# A helical minibinder against a *Pomacea canaliculata* lipocalin/cytosolic fatty-acid binding domain protein

The binder covered a broad surface of β-strands on this snail protein, along with the helices and loops bordering it. The surface mixed aromatic and aliphatic side chains with polar and charged ones. All structures here were modeled, so every effect on binding is a prediction and not a measurement.

Target sequence: MEAYTGTWELVKEESTGVEEFIEAYADMPDMEKKRLRHSSSTLTYRRDGDQWFVDSVSGDRTDTMELCLGKEYSYEFGSSEAKATATIENGKIVGTHTSKDKVIKSVSYITGDRLIMEITANGVTMVTKYKRQS

Starting binder, 70 residues: GKRRKMSPEEMVRALSTLPNIQHKPNFLAQFSAEQLKELLREQYAHFNPEMLAVIIFIIFELEEEEEEEQ

Backbone model:
């Protein structure tokens, strides 16, 4: 986990499968397919005691999320519940979310000065890449 | 407040006031599936994979509920 520490900036031109992945769960007008839009984005991984956090920044907005590593957690929405785990395997963060008969898997890892984040839902994979910010 | 008119940027701003992963799904479940799809289209890069999974599951549940009502 210590290798993740720091701030990472999105590299849109190196990311792949974004349009296909989003289209699997959301219709994309042809214009949006050509211009797939987002503000500049960074992720900051930091530790406070034994707890890890990820700060996401887009424009002037910051969102902080507590990472739940090495144990299962659950969350509810409407009448449904999902269960999730995130574990460290060979330096990779491997996540699994399940609800009913559906599974979403994720893998995050470091290659050189890149943080790679992969998410797979129903066989469709999106890969987003971030470069270490100075 | 009329959450039905909240833009993707406004949704991200509101999420920043809910640091706990367990509170964010309850907030997001108050929107329509179409609003959450727009959030995904416009703000996917703002979210780590764990949050993306949350958004997708909520979209899927809301669409199943809508299909059952038809």
């Amino acid at each position: 986990m210590e290798a993740y520490t720091g701030t990472w900036e999105l590299v849109k031109e190196e990311s792949t499968g974004v349009e296909e992945f989003i289209e699997a769960y959301a219709d994309m007008p042809d214009m949006e397919k050509k211009r797939l839009r987002h503000s500049s984005s960074t992720l900051t991984y930091r530790r406070d005691g034994d707890q890890w956090f990820v700060d996401s920044v887009s424009g002037d907005r910051t969102d902080t999320m507590e990472l739940c590593l090495g144990k299962e957690y659950s969350y509810e929405f409407g009448s449904s519940e999902a269960k999730a785990t995130a574990t460290i395997e060979n330096g990779k963060i491997v996540g699994t979310h399940t609800s009913k008969d559906k599974v979403i898997k994720s893998v995050s890892y470091i290659t050189g000065d890149r943080l790679i984040m992969e998410i797979t839902a129903n066989g469709v994979t999106m890969v987003t890449k971030y470069k270490r910010q100075s | 407040g009329k959450r039905r008119k909240m833009s993707p940027e406004e949704m991200v701003r509101a999420l920043s006031t809910l640091p706990n992963i367990q509170h964010k799904p309850n907030f997001l479940a108050q929107f329509s599936a179409e609003q959450l799809k727009e959030l995904l289209r416009e703000q996917y890069a703002h979210f780590n994979p764990e949050m993306l999974a949350v958004i997708i599951f909520i979209i899927f549940e809301l669409e199943e509920e809508e299909e059952e009502e038809q």

Each step mutated the binder and was compared with the baseline, the best design up to that point.

## Contacts at target Arg61, His97 and Tyr25

Step 1, Val12→Glu/Glu50→Asn, was predicted to impair binding. In binder helix 1, Glu12 kept the valine's packing against target Arg61 and added a salt bridge. In helix 4, Glu50 had rested on target His97, which the shorter, neutral Asn50 hardly reached. That loss may have outweighed the new charge pair, but the mutations were not tested separately.

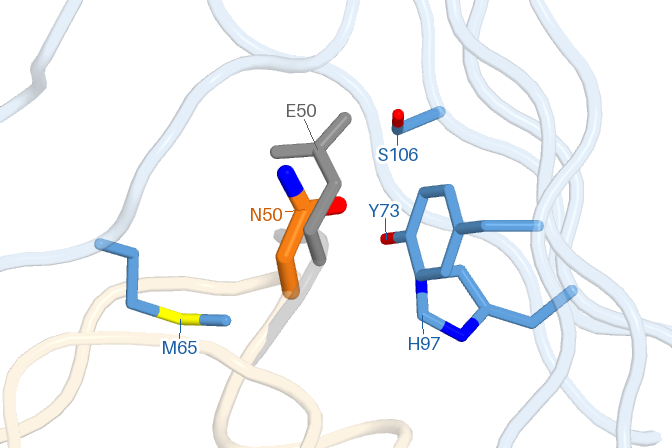
Glu50→Asn near target Met65, Tyr73, His97 and Ser106, with the old side chain in gray, the new one in orange and target residues in blue. Dashes in these pictures mark polar contacts in a single prediction; some don't hold up in repeat predictions, and the text doesn't count them.

Step 2, Lys37→Arg in helix 3, also ranked lower. Arginine lay against target Tyr25 and Ala26 just as lysine had. Elsewhere, binder Leu40, Glu50 and Glu61 lost their packing on target Ile22, His97 and Ser80, respectively. The bulkier tip may have shifted the binder without earning a new partner.

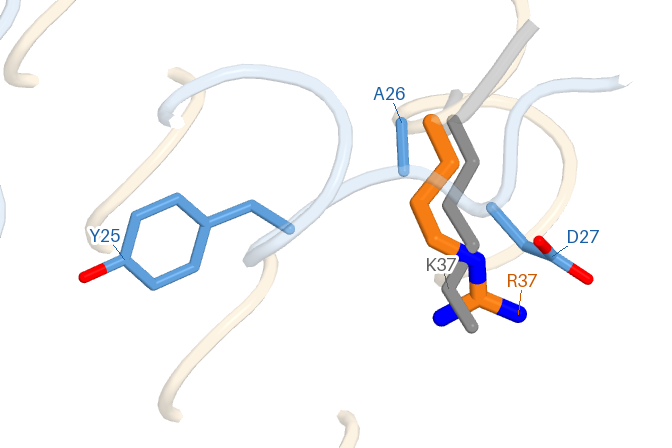
Lys37→Arg beside target Tyr25, Ala26 and Asp27.

## Binder helix 3 and the target's helices

Step 3, Ala45→Gly, came out ahead in the prediction and became the baseline. The backbone at this helix 3 position had hydrogen-bonded to target Ser41 and Tyr130, and glycine kept only the Tyr130 bond. Binder Arg41 gained a salt bridge to target Glu19, and binder Lys37 reached target Ile22. Removing the methyl group plausibly let the helix settle differently where its main chain met the target.

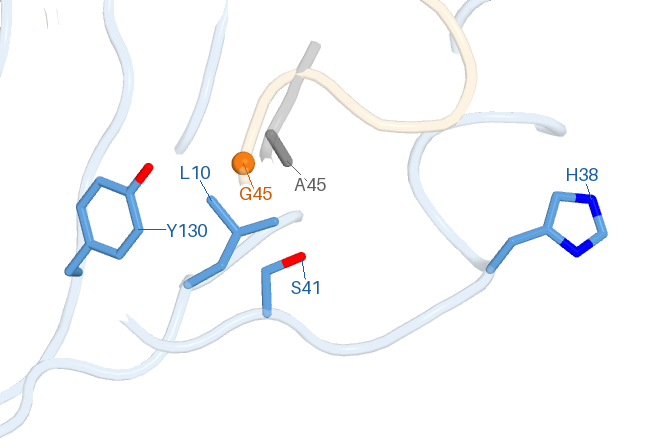
Ala45→Gly among target Leu10, His38, Ser41 and Tyr130.

Step 4, Leu40→Phe/Arg41→Tyr, ranked level with the baseline and was not kept. Phe40 extended the leucine's contact with target Ile22 to Val18, Phe21 and Met126. Tyr41 gave up the salt bridge to target Glu19 and packed on Val18, Met28 and Met31. Binder Tyr44 meanwhile lost target Ser15 and Met126, so the rings may have redistributed packing more than improved it.

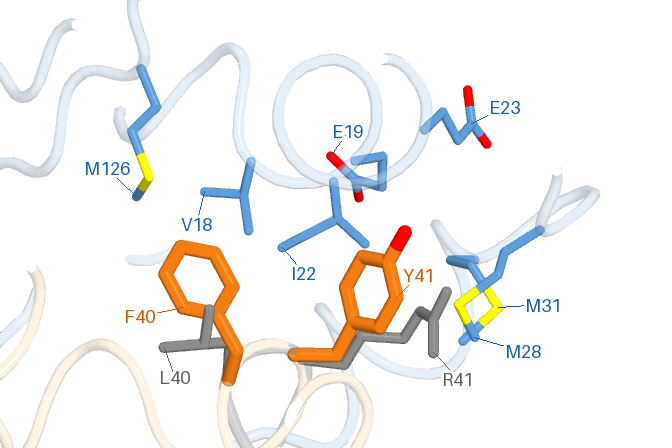
Leu40→Phe/Arg41→Tyr with target Val18, Glu19, Ile22, Met28, Met31 and Met126.

Step 5, Arg41→Leu, left predicted binding about the same. Leucine traded the salt bridge for nonpolar contact with target Ile22, Met28 and Met31, and the backbones of binder Tyr44 and Gly45 gained hydrogen bonds to target His38. The charge pair appeared replaceable.

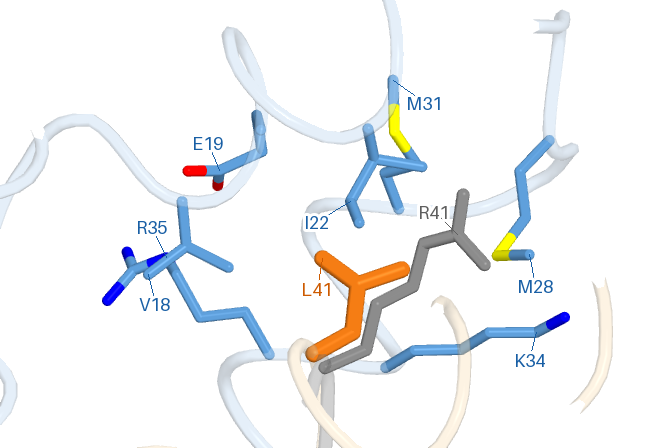
Arg41→Leu near target Glu19, Ile22, Met28, Met31 and Arg35.

Step 6, Arg41→Glu, likewise ranked neither higher nor lower. Glutamate lost the pairing with target Glu19 and touched only Ile22. Tolerance of a reversed charge suggested that this site contributed little, perhaps because solvent could reach it.

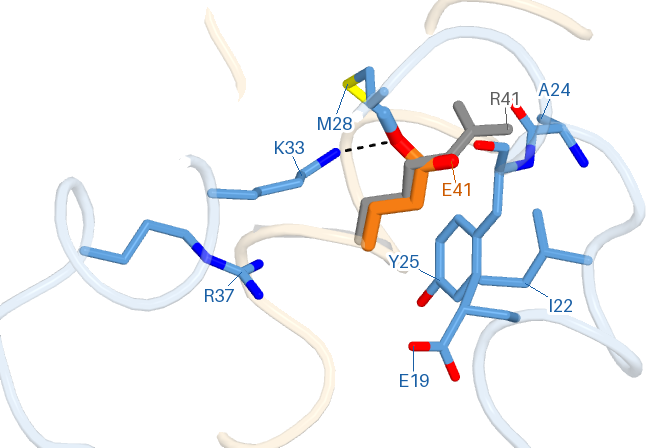
Arg41→Glu with target Glu19, Ile22, Tyr25 and Met28.

Step 7, Arg41→Ile/Ala53→Gly, was expected to leave affinity unchanged, and the baseline stayed as step 3 had left it. Ile41 lacked the salt bridge but packed widely, including on target Val18, Ile22 and Met31. In helix 4, Gly53 largely gave up the alanine's contact with target His97 and Ile104. The effects may have canceled, or both may have been small.

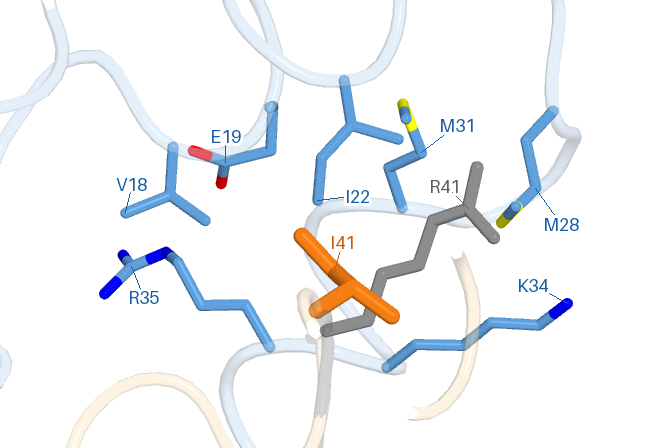
Arg41→Ile among target Val18, Glu19, Ile22, Met31, Lys34 and Arg35.

## The strands around target Asp63 and Met117

Step 8, Lys24→Arg/Pro49→Ala, was predicted to improve binding, and both mutations were carried forward. Arg24 in helix 2 preserved the salt bridge to target Asp63, and Ala49 in helix 4 packed on target Met117 as proline had. Binder His46 gained a hydrogen bond to target Ser56, while binder Glu50 lost those to Tyr73 and His97. These contacts did not clearly explain the gain or assign it to either mutation.

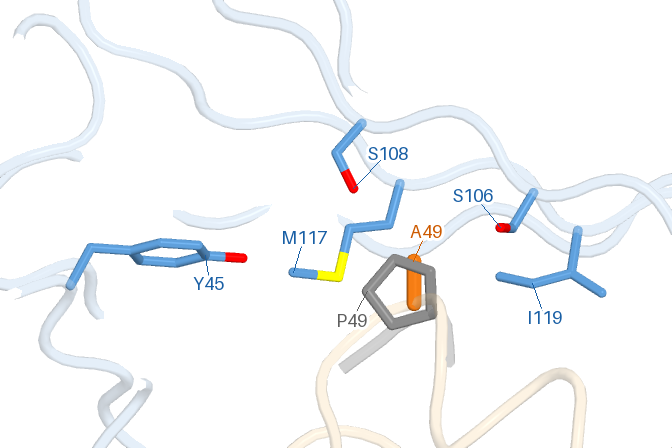
Pro49→Ala near target Tyr45, Ser106, Ser108, Met117 and Ile119.

With step 9, Ser16→Phe, the design came out behind in the prediction. The helix 1 serine had touched target Asp63, and the ring spread further along that strand to Thr64 and Met65. Binder Glu9 and Val12, however, lost their packing on target Arg61. The large side chain probably propped that end of the helix away from the target.

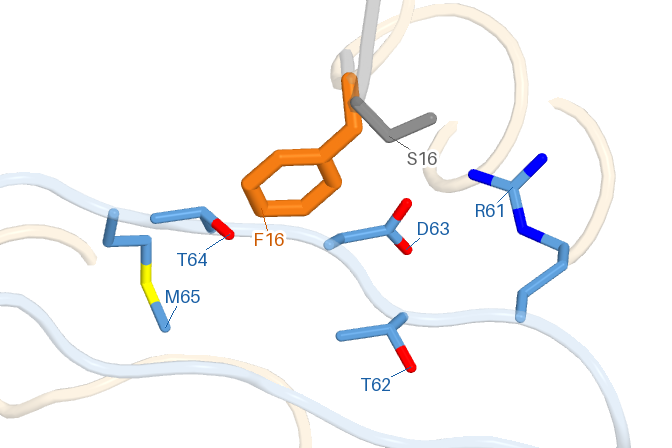
Ser16→Phe along the target strand from Arg61 to Met65.

## The faces around target Ile22, Met65 and Phe77

Step 10, Arg41→Gln/Ile58→Ala, was expected to enhance affinity and formed the new baseline. By then Arg41 only grazed target Lys34, Arg35 and His38, whereas the neutral Gln41 packed on Ile22 and Lys34. In helix 4, Ala58 kept contact with target Phe77 using less bulk, and binder Ile21 and Gln22 gained packing on target Met65 and Tyr73. The earlier indifference of position 41 hinted at a role for Ala58, but neither mutation was isolated.

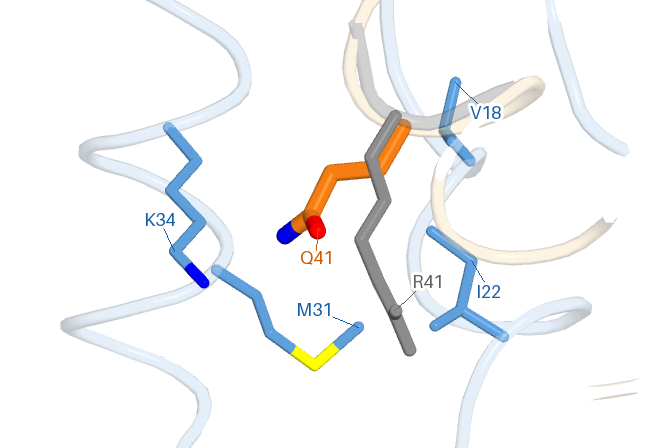
Arg41→Gln beside target Val18, Ile22, Met31 and Lys34.

Step 11, Asn48→Pro, made no clear difference to the ranking and was set aside. In the loop before helix 4, asparagine had touched target Met117, while proline lay on Val54 and Met65. Its nonpolar ring seemed suited to those partners, but binder Asn26 and Lys37 lost hydrogen bonds to the target backbone.

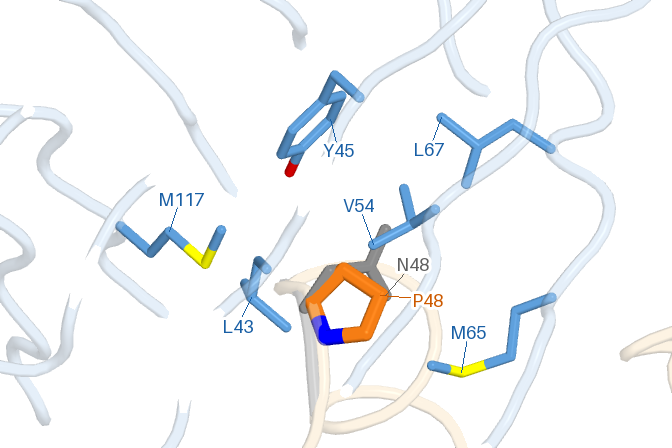
Asn48→Pro among target Leu43, Tyr45, Val54, Met65, Leu67 and Met117.

Step 12, Pro25→Ala/Phe57→Met, ranked higher and replaced the baseline. In helix 2, Ala25 added target Phe77 to the proline's contact with Tyr75, and binder Gln22 gained a hydrogen bond to the backbone of target Glu76. In helix 4, Met57 retained the phenylalanine's partners, target Tyr75, Phe77, Ala82, Ser99 and Ile104, and also reached His97, Thr98 and Lys102. A flexible chain may have fitted this pocket better than a rigid ring, although Ala25 could equally have supplied the gain.

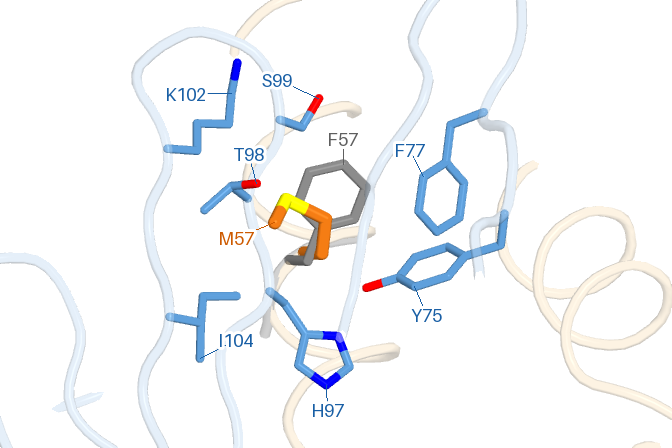
Phe57→Met surrounded by target Tyr75, Phe77, His97, Thr98, Ser99, Lys102 and Ile104.

## Along binder helix 4 and at the edges

Step 13, Ile56→Val/Glu61→Lys, finished even in the prediction and was not adopted. Val56 preserved the packing on target Phe21 and Ile104. Lys61 lost the glutamate's salt bridge to target Lys102 and its hydrogen bonds to Ser80 and Ser99, but still lay against Phe77. Those polar interactions appeared dispensable, possibly because water competed for them.

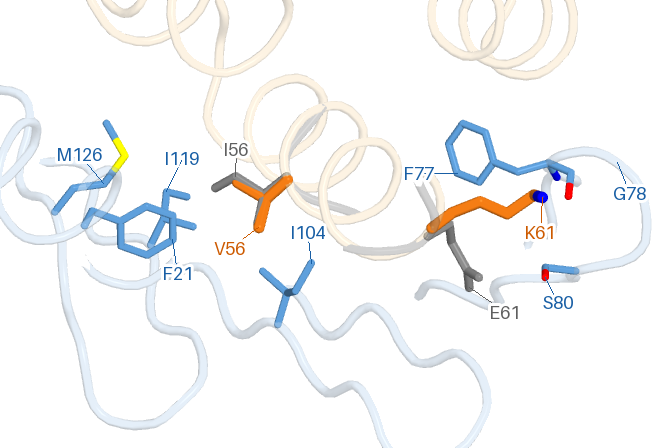
Ile56→Val/Glu61→Lys with target Phe21, Phe77, Ser80 and Ile104.

Step 14, Asn48→Val/Glu61→Ile, had little predicted effect on binding, so the baseline stood. Val48 packed on target Val54 and Met117, which asparagine now only brushed. Ile61 replaced the glutamate's polar bonds with simple packing on target Phe77, Ser80 and Lys102. As in step 13, contact with Phe77 persisted without the negative charge.

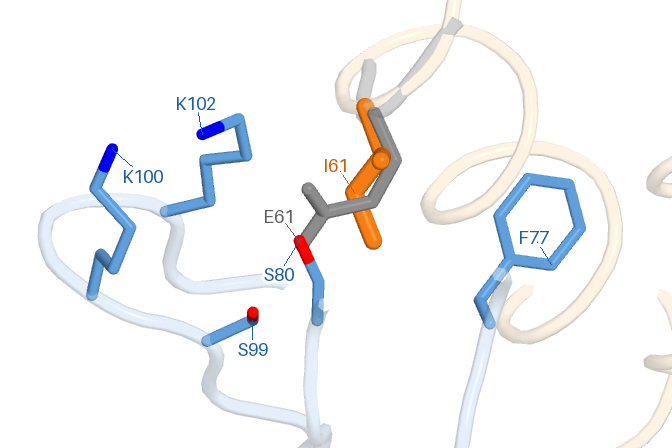
Glu61→Ile near target Phe77, Ser80, Ser99, Lys100 and Lys102.

Step 15, Ala49→Met/Leu52→Gln, ranked alongside the baseline and was dropped. Met49 reached beyond target Met117 and Ile119 to Ile93 and the strand from Ser106 to Ser108. Gln52 kept the leucine's contact with target Ile119 and hydrogen-bonded to Thr128. Binder Ala25 came away from target Tyr75 and Phe77, which may have offset those additions.

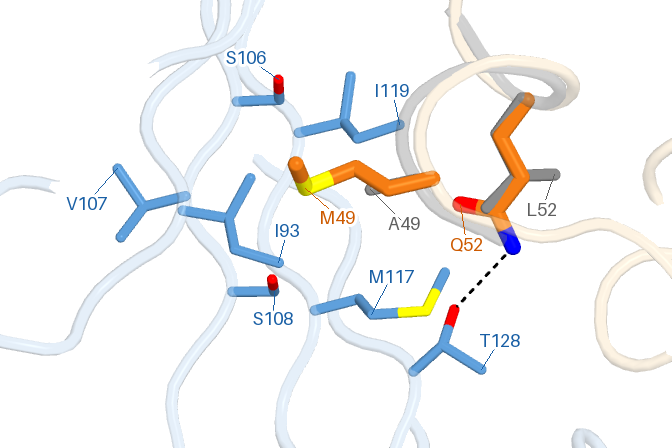
Ala49→Met/Leu52→Gln with target Ile93, Ser106, Ser108, Met117, Ile119 and Thr128.

Step 16, Val12→Ile/Gln41→Arg, was expected neither to enhance nor to reduce affinity, and was not kept. Ile12 packed on target Arg61 as valine had. Arg41 held on to target Ile22, lost Met31 and formed salt bridges with Glu19 and Glu23. Once more, charge pairs at this position brought no evident advantage.

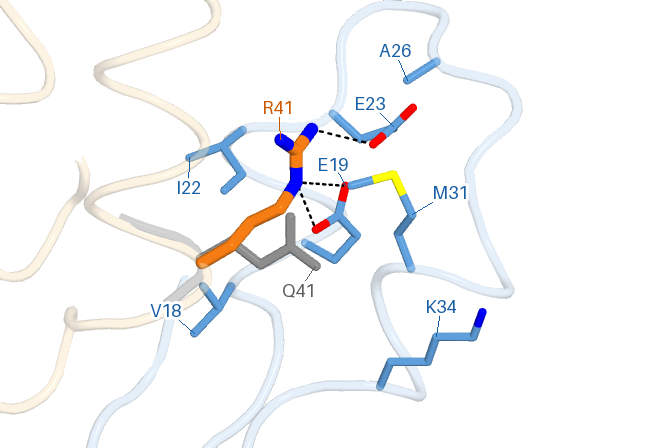
Gln41→Arg near target Glu19, Ile22, Glu23, Met31 and Lys34.

## What the predictions favored against this target

The best design came from step 12 and carried Lys24→Arg/Pro25→Ala/Arg41→Gln/Ala45→Gly/Pro49→Ala/Phe57→Met/Ile58→Ala. It ranked far higher than the starting binder, and its interface was predicted with confidence.

Final binder: GKRRKMSPEEMVRALSTLPNIQHRANFLAQFSAEQLKELLQEQYGHFNAEMLAVIIMAIFELEEEEEEEQ

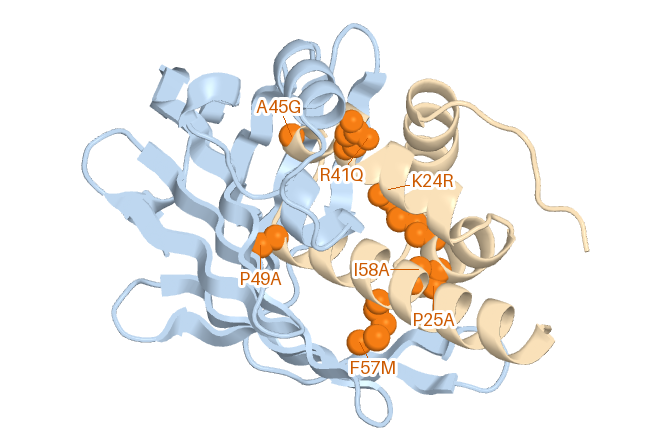
The final complex, with the target in pale blue, the binder in pale orange and side chains that differ from the start as orange spheres.

The predictions favored compact or flexible nonpolar side chains against the target's strands. Binder Ala25, Val54, Met57 and Ala58 covered the aromatic patch at target Tyr75 and Phe77, while Ala49 and Leu52 lay on the Met117 and Ile119 patch. The mutations among these arrived in pairs, so their individual value remained uncertain.

The clearest single preference was glycine at binder position 45, whose backbone bonded to target His38 and Tyr130. Beside it, binder Tyr44 packed on target Val18 and Arg35, and binder His46 hydrogen-bonded to target Ser56, Ser58 and Asp63, though neither was varied. The favored design also kept a positive residue at position 24 for target Asp63, and a glutamate at position 50 long enough to reach target His97.

Binder positions 41, 48 and 61 accepted varied chemistry, and extra salt bridges or packing there did not reliably help. The predictions argued against a large aromatic at position 16, arginine in place of Lys37, and the combination of Glu12 with Asn50.